Q: The target is the bacterial antitoxin HigA-2: MPITTEEVVAIRQQLNLSRSVFAMYLRTNTRTLENWEQGRATPNAQATTLIRLVERFPQTIEQLAALG

The starting antibody Fv, numbered sequentially along each chain, is: VH: EVQLVESGGGLVQPGGSLRLSCAASGLDIDSYNMSWVRQAPGKGLEWVSVFNNERPGNNADSVKGRFTISRDNSKNTLYLQMNSLRAEDTAVYYCARDFMLSLNSVWGQGTTVTVSS VL: DIQMTQSPSSLSASVGDRVTITCRASQSIRFYLNWYQQKPGKAPKLLIYAADNLESGVPSRFSGSGSGTDFTLTISSLQPEDFAIYYCQEVNFLKWKFTFGPGTKVDIK

The predicted pose of the binder on its target:
Amino acid sequence: MPITTEEVVAIRQQLNLSRSVFAMYLRTNTRTLENWEQGRATPNAQATTLIRLVERFPQTIEQLAALG
Amino acid sequence: EVQLVESGGGLVQPGGSLRLSCAASGLDIDSYNMSWVRQAPGKGLEWVSVFNNERPGNNADSVKGRFTISRDNSKNTLYLQMNSLRAEDTAVYYCARDFMLSLNSVWGQGTTVTVSS
Amino acid sequence: DIQMTQSPSSLSASVGDRVTITCRASQSIRFYLNWYQQKPGKAPKLLIYAADNLESGVPSRFSGSGSGTDFTLTISSLQPEDFAIYYCQEVNFLKWKFTFGPGTKVDIK
Repeated sequence: MPITTEEVVAIRQQLNLSRSVFAMYLRTNTRTLENWEQGRATPNAQATTLIRLVERFPQTIEQLAALG
Repeated sequence: EVQLVESGGGLVQPGGSLRLSCAASGLDIDSYNMSWVRQAPGKGLEWVSVFNNERPGNNADSVKGRFTISRDNSKNTLYLQMNSLRAEDTAVYYCARDFMLSLNSVWGQGTTVTVSS
Repeated sequence: DIQMTQSPSSLSASVGDRVTITCRASQSIRFYLNWYQQKPGKAPKLLIYAADNLESGVPSRFSGSGSGTDFTLTISSLQPEDFAIYYCQEVNFLKWKFTFGPGTKVDIK
């Protein structure tokens, strides 16, 4: 399911996360997340799935953090 | 150990102004979305204003143009500037840390604003 | 703007009863719905977020369900400490609007 730049920003903000912290949990870097949020690139299917998962089940962010 | 303490409430005449403060301890307010929520005597909850972790986010239509949310990170304090007060603004005003994904939803104990002639 | 309604406005129930409270949004809000409990003289307490996610520390007798416009809070076996007012809330981080429902009072029978 495609995700808009506005949605990526809104999901991060509702999780109360900085770009650097959200990127770390998604196993990507801050520059890549900035590109998604500004419309310069689109998350791939795996990244989109993770973002949609934490949108629906916010507790998942803690589980991603715990994976180390 | 996380605590929000509101202050600045009081009695004010219609048309007057007040500034509410919300002092945070045990959390950095620049890391969270912060809201003001009010409750008129004997009535339900009403969301008033939100500051997202970067900037002011929005105000409820009932207070738009009259209330301004702000933040002083050096004092770890959230503010609500209330201008052109009306009788219907009479309420207990709560400061709250964001409620969508909060492992610990945190509310202050509230400060009372009374607007009457 | 989204209008939120709750039914019933109040109810009386006995300890041990199953209690169901409903919340309706005037337009679809997908799963962006929270439930709160408030006791007299106290600040509200978050129970359920994102329609059906139980907040940490909240007893498992509380559950949420629904999506779109119709949502339900269920207390499977009412306890003495559950007599309170319950509020639903629409949560919209695209428009930054957070509208509460009018509340449902749960009293002892």

A: All structures and binding effects here are model predictions, and experiments might show otherwise.

Q: The first trial swaps heavy-chain asparagine 52 to alanine and leucine 101 to isoleucine, and light-chain phenylalanine 93 to isoleucine. What happens?

A: It is predicted to bind more weakly than the parent, the best design so far. Ala52 loses a faint contact with target Gln13. Ile101, in CDR-H3, trades target Leu15 for Gln14 and Pro58, while Ile93, in CDR-L3, adds target Ala10. These contacts leave the loss unexplained.

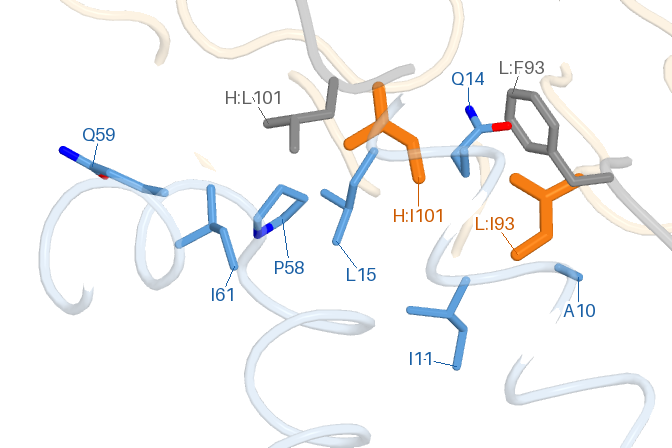
Heavy-chain leucine 101 and light-chain phenylalanine 93 (gray) to isoleucine (orange), with target residues including Ala10, Gln14, Leu15 and Pro58 in blue. Each close-up shows one of several predicted models, with close polar atoms joined by dashes; only those that persist from model to model count as bonds in the text.

Q: What about heavy-chain methionine 100 to tyrosine with leucine 101 to isoleucine?

A: It scores level with the parent, which stays. Tyr100 lies against target Leu15 and Asn16, where methionine only grazed Gln14. Ile101 leaves target Leu15 for Pro58 and Ile61, so the contacts may simply be redistributed.

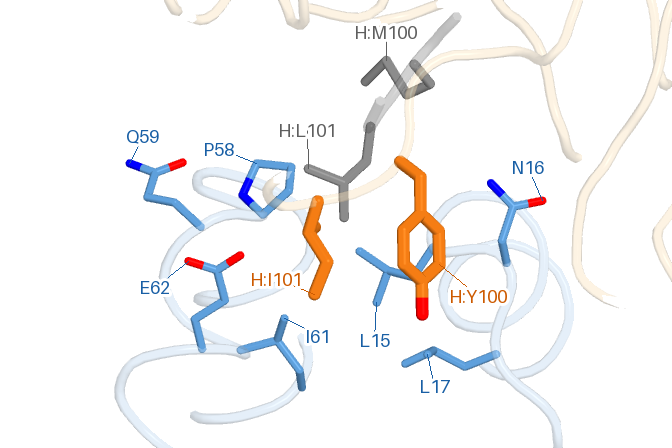
Heavy-chain methionine 100 to tyrosine and leucine 101 to isoleucine near target Leu15, Asn16 and Pro58, with the parent overlaid.

Q: And heavy-chain serine 31 to aspartate, methionine 100 to tyrosine and leucine 103 to glycine?

A: A predicted loss. Tyr100 meets target Gln14 and position 31 still only brushes Asn16, but Gly103 gives up light contacts with Gln59 and Glu62. Light-chain Ala50 also loses its backbone hydrogen bond to target Arg56. Glycine may loosen CDR-H3.

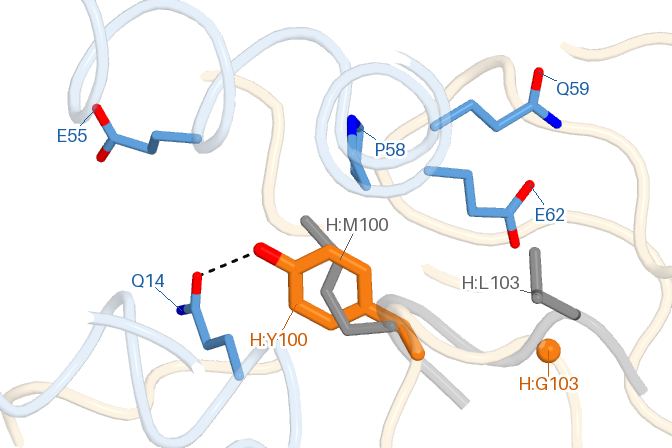
Heavy-chain methionine 100 to tyrosine and leucine 103 to glycine, with target Gln14, Gln59 and Glu62.

Q: Next come heavy-chain glycine 57 to lysine and leucine 101 to isoleucine, with light-chain asparagine 53 to isoleucine.

A: This is predicted to bind more tightly and becomes the parent. Ile101 keeps target Leu15 and adds Pro58. Ile53, in CDR-L2, rests against target Phe57, which asparagine hardly reached, and Lys57 skims target Gln13. The added nonpolar contact plausibly outweighs light-chain Tyr49's lost hydrogen bond to target Gln59.

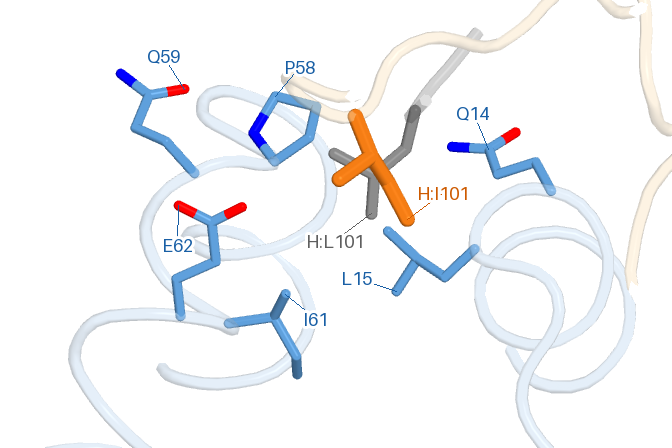
Heavy-chain leucine 101 to isoleucine beside target Leu15 and Pro58.

Q: How do heavy-chain serine 31 to aspartate, proline 56 to lysine and methionine 100 to tyrosine fare?

A: Predicted binding is about unchanged, so none is kept. Tyr100 contacts target Asn16, Asp31 only brushes it, and Lys56 holds no contact. Heavy-chain Asn53 and Glu54 gain polar links to target Asn16, Arg12 and Gln13, perhaps offset by heavy-chain Asn33 losing its backbone bond to Asn16.

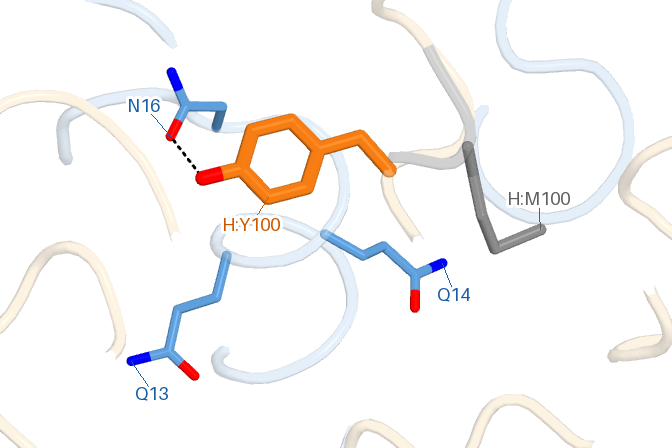
Heavy-chain methionine 100 to tyrosine near target Gln14 and Asn16, with the parent overlaid.

Q: Now heavy-chain asparagine 33 to leucine, with light-chain arginine 30 to glutamate and tryptophan 96 to leucine?

A: It scores far below the parent, and the model cannot place it reliably. In the parent, Asn33 bonds to target Asn16, Arg30 forms a salt bridge with target Glu55, and Trp96 covers target Gln13. Glu30 could repel Glu55, but any of the swaps might be responsible.

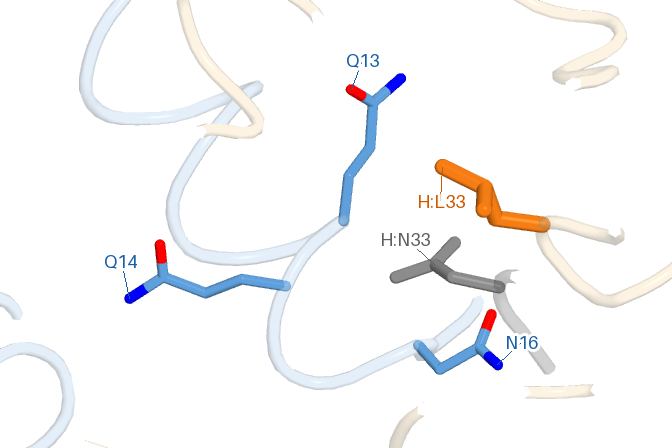
Heavy-chain asparagine 33 to leucine, with target Gln13, Gln14 and Asn16.

Q: What of heavy-chain proline 56 to lysine with light-chain phenylalanine 93 to isoleucine?

A: The pair is predicted to boost binding, and both carry forward. Phenylalanine met only target Gln14, whereas branched Ile93 also fits against Ala10 and Ile11 on that helix. Lys56 stays clear of the target but may reshape CDR-H2, where Asn52 and Asn53 gain hydrogen bonds to target Gln13, and Glu54 a salt bridge to Arg12.

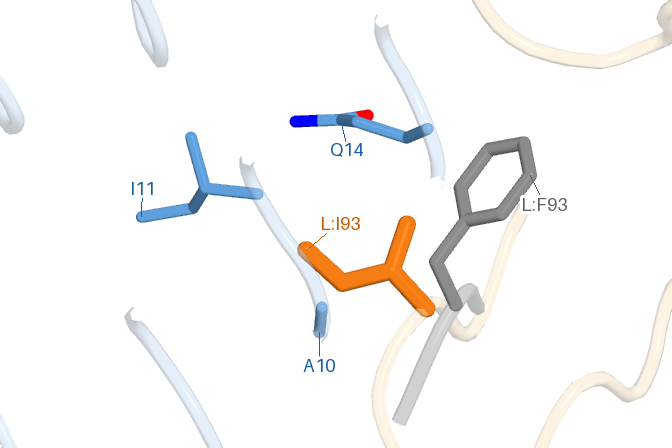
Light-chain phenylalanine 93 to isoleucine beside target Ala10, Ile11 and Gln14.

Q: Suppose heavy-chain asparagine 33 goes to leucine and aspartate 98 to serine, and light-chain tyrosine 32 to asparagine.

A: That brings a large predicted loss. Asn33 and Asp98 both hydrogen-bonded to target Asn16, and Asn33 to Gln13's backbone too. Leucine lacks polar side-chain atoms, serine is shorter, and both merely graze Asn16. Asn32 loses tyrosine's hydrogen bond and packing with target Glu55, so two polar anchors apparently fail together.

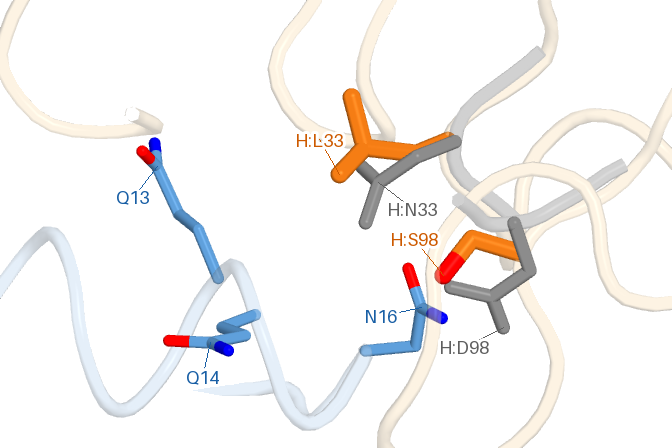
Heavy-chain asparagine 33 to leucine and aspartate 98 to serine around target Gln13 and Asn16.

Q: And heavy-chain tyrosine 32 to glutamine and methionine 100 to asparagine, with light-chain leucine 94 to lysine?

A: These are predicted to diminish binding. Asn100 leaves target Gln14 to bond with Asn16, but Gln32 loses tyrosine's packing there, and heavy-chain Asn33 drops hydrogen bonds to target Gln13 and Asn16. Leucine 94 touched target Glu6 and Glu7; lysine keeps only Glu7, with no salt bridge despite its charge.

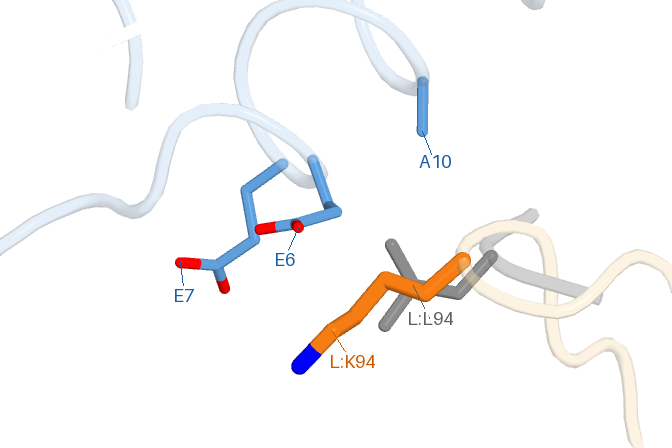
Light-chain leucine 94 to lysine near target Glu6 and Glu7.

Q: How about heavy-chain aspartate 30 to serine and asparagine 53 to isoleucine, with light-chain leucine 94 to isoleucine?

A: A predicted gain, making this the parent. Heavy-chain Ile53 exchanges a hydrogen bond to target Gln13's backbone for packing against Asn16 and Leu17. That nonpolar fit is the likeliest cause, since position 30 still makes no contact and Ile94 keeps target Glu6 and Glu7.

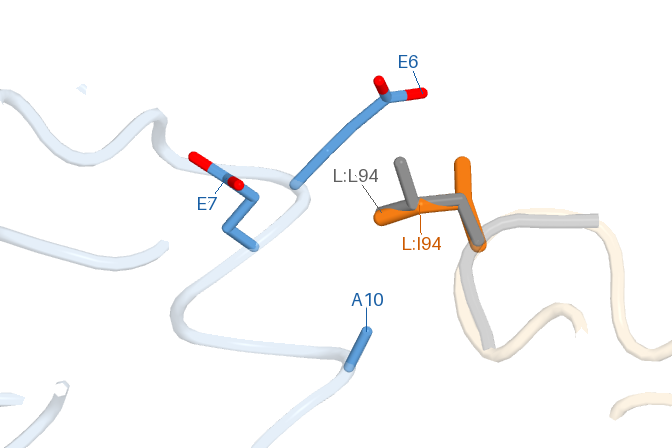
Light-chain leucine 94 to isoleucine with target Glu6, Glu7 and Ala10.

Q: Next are heavy-chain isoleucine 101 to tryptophan and leucine 103 to threonine, with light-chain tyrosine 32 to leucine.

A: The design is predicted to bind much more weakly. Trp101 gives up target Gln14 and reaches Ile61 and Glu62, but Thr103 loses Glu62. Leu32, lacking tyrosine's hydroxyl and reach, lets go of target Glu55. The bulkier ring seemingly cannot make up for those losses.

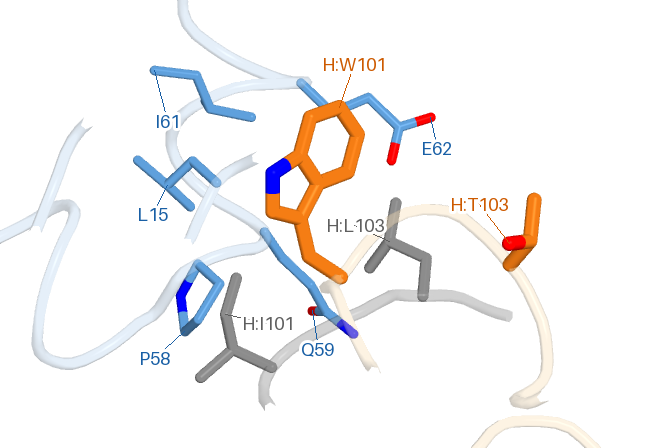
Heavy-chain isoleucine 101 to tryptophan and leucine 103 to threonine near target Pro58, Ile61 and Glu62, with the parent overlaid.

Q: What follows from heavy-chain methionine 100 to tyrosine, with light-chain asparagine 92 to aspartate and isoleucine 94 to leucine?

A: It scores about even, and the parent stands. Tyr100 adds contact with target Asn16 while heavy-chain Asp98 loses its hydrogen bond there, possibly an even trade. Position 92 remains off the interface, and Leu94 matches isoleucine's contacts.

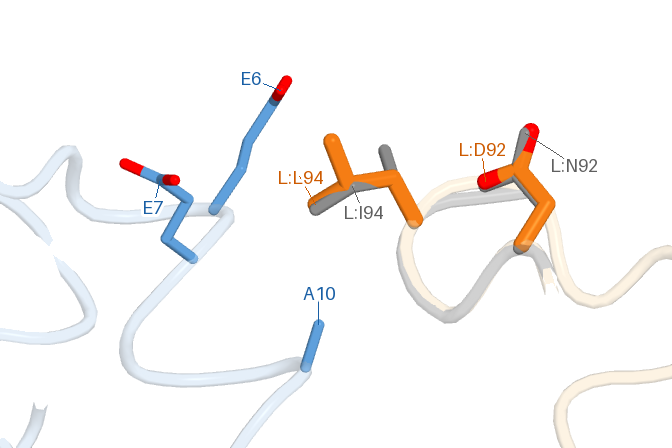
Light-chain asparagine 92 to aspartate and isoleucine 94 to leucine, with target Glu6 and Glu7.

Q: And heavy-chain leucine 103 to histidine, with light-chain tyrosine 49 to leucine and isoleucine 93 to phenylalanine?

A: No clear predicted change, so the parent is retained. His103 only skims target Glu62, framework Leu49 keeps Pro58, and Phe93 gives up Ala10 and Ile11. Heavy-chain Ile101 loses target Gln14 and Pro58, but light-chain Tyr32 gains a hydrogen bond to Gln14, which may compensate.

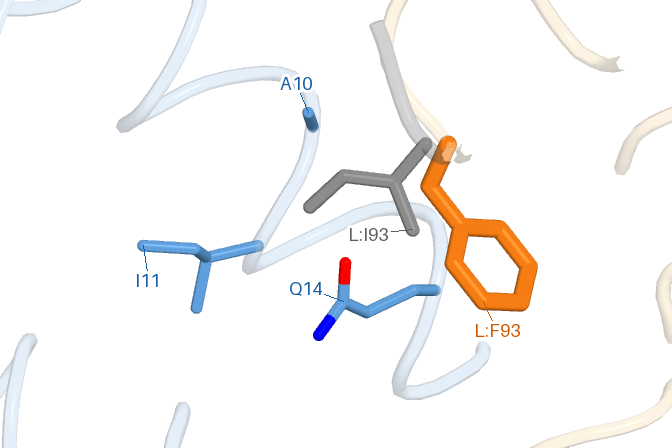
Light-chain isoleucine 93 to phenylalanine beside target Ala10, Ile11 and Gln14.

Q: What about light-chain isoleucine 53 to tryptophan and isoleucine 94 to valine?

A: They are predicted to diminish binding sharply. Trp53 keeps target Phe57, adds Pro58 and Gln59, and bonds to Arg56's backbone, while the shorter Val94 loses its hold on Glu6 and Glu7. The contacts hardly explain so large a drop, though tryptophan might strain the fit.

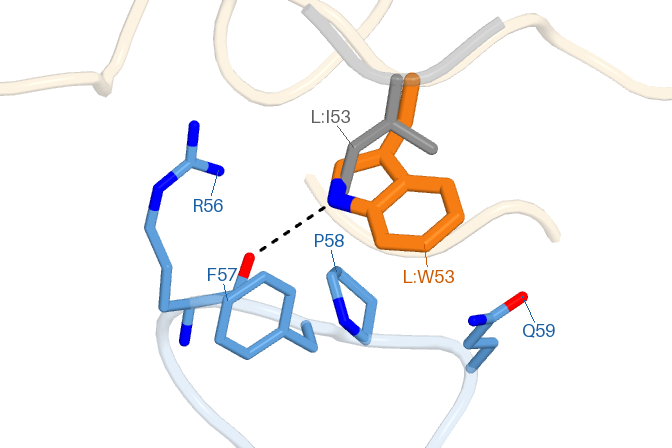
Light-chain isoleucine 53 to tryptophan along target Arg56, Phe57, Pro58 and Gln59.

Q: Then heavy-chain serine 31 to glycine, asparagine 33 to phenylalanine and isoleucine 101 to threonine?

A: This scores far below the parent. Phe33 leans on target Gln13 and keeps its backbone bond to Asn16, but cannot replace asparagine's side-chain hydrogen bonds, a probable cost. Thr101 loses target Gln14 and sets a polar group near Leu15 and Pro58. Position 31 stays marginal.

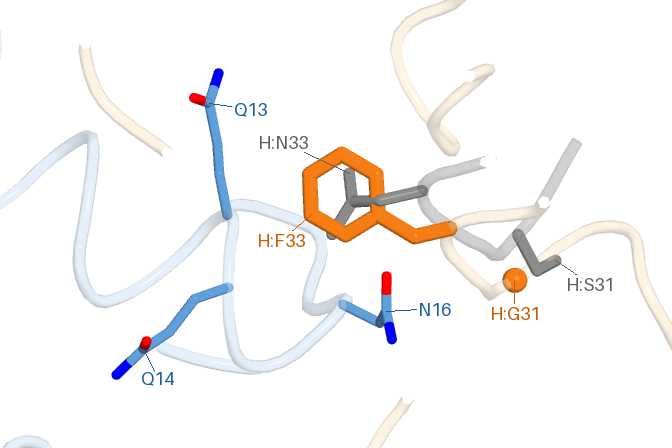
Heavy-chain serine 31 to glycine and asparagine 33 to phenylalanine near target Gln13 and Asn16.

Q: And heavy-chain tyrosine 32 to valine and leucine 103 to serine, with light-chain isoleucine 53 to threonine?

A: The predicted loss is large. Val32 still meets target Asn16, but Ser103 loses Glu62, and Thr53 leaves Phe57 and only brushes Gln59. Small polar side chains seem poor substitutes at these two packing sites.

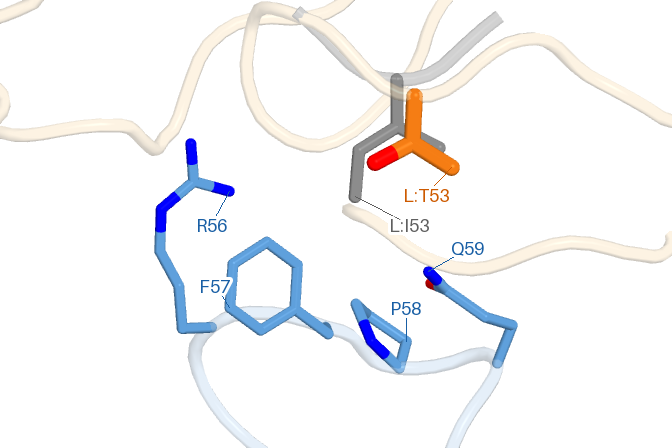
Light-chain isoleucine 53 to threonine near target Phe57 and Gln59.

Q: Which design is best overall?

A: The parent from the tenth trial, predicted to bind far more tightly than the start. It carries heavy-chain Ser30, Ile53, Lys56, Lys57 and Ile101, and light-chain Ile53, Ile93 and Ile94: VH: EVQLVESGGGLVQPGGSLRLSCAASGLDISSYNMSWVRQAPGKGLEWVSVFNIERKKNNADSVKGRFTISRDNSKNTLYLQMNSLRAEDTAVYYCARDFMISLNSVWGQGTTVTVSS VL: DIQMTQSPSSLSASVGDRVTITCRASQSIRFYLNWYQQKPGKAPKLLIYAADILESGVPSRFSGSGSGTDFTLTISSLQPEDFAIYYCQEVNIIKWKFTFGPGTKVDIK

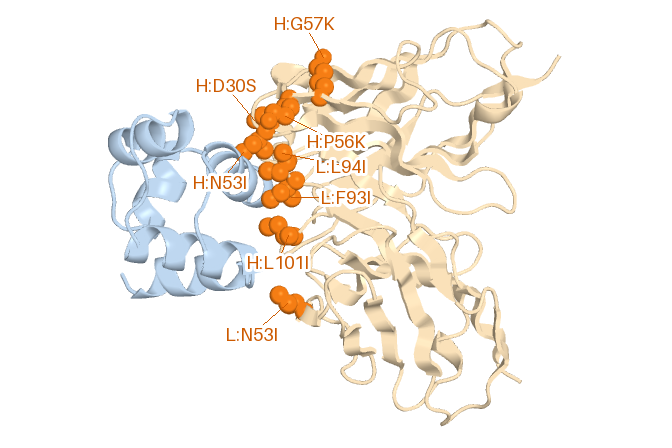
The final complex, target pale blue and binder pale orange, with side chains that differ from the start as orange spheres.

Q: What does this target want from a binder?

A: The predictions favor polar anchors flanked by medium-sized nonpolar side chains, though no swap appears alone. Heavy-chain Asn33, Asn52, Glu54 and Asp98 supply polar partners for target Arg12, Gln13 and Asn16. Light-chain Arg30, Tyr32 and Asp52 do so for target Glu55 and Arg56.

For packing, they favor isoleucine at heavy-chain 53 against target Leu17, at heavy-chain 101 against Leu15 and Pro58, and at light-chain 53 against Phe57. Light-chain 93 accepts isoleucine or phenylalanine, and 94 isoleucine or leucine.

They disfavor nonpolar residues at heavy-chain 33, removing light-chain Tyr32, shrinking heavy-chain Leu103, and tryptophan or threonine at heavy-chain 101 or light-chain 53, even where the larger ring touches more of the target.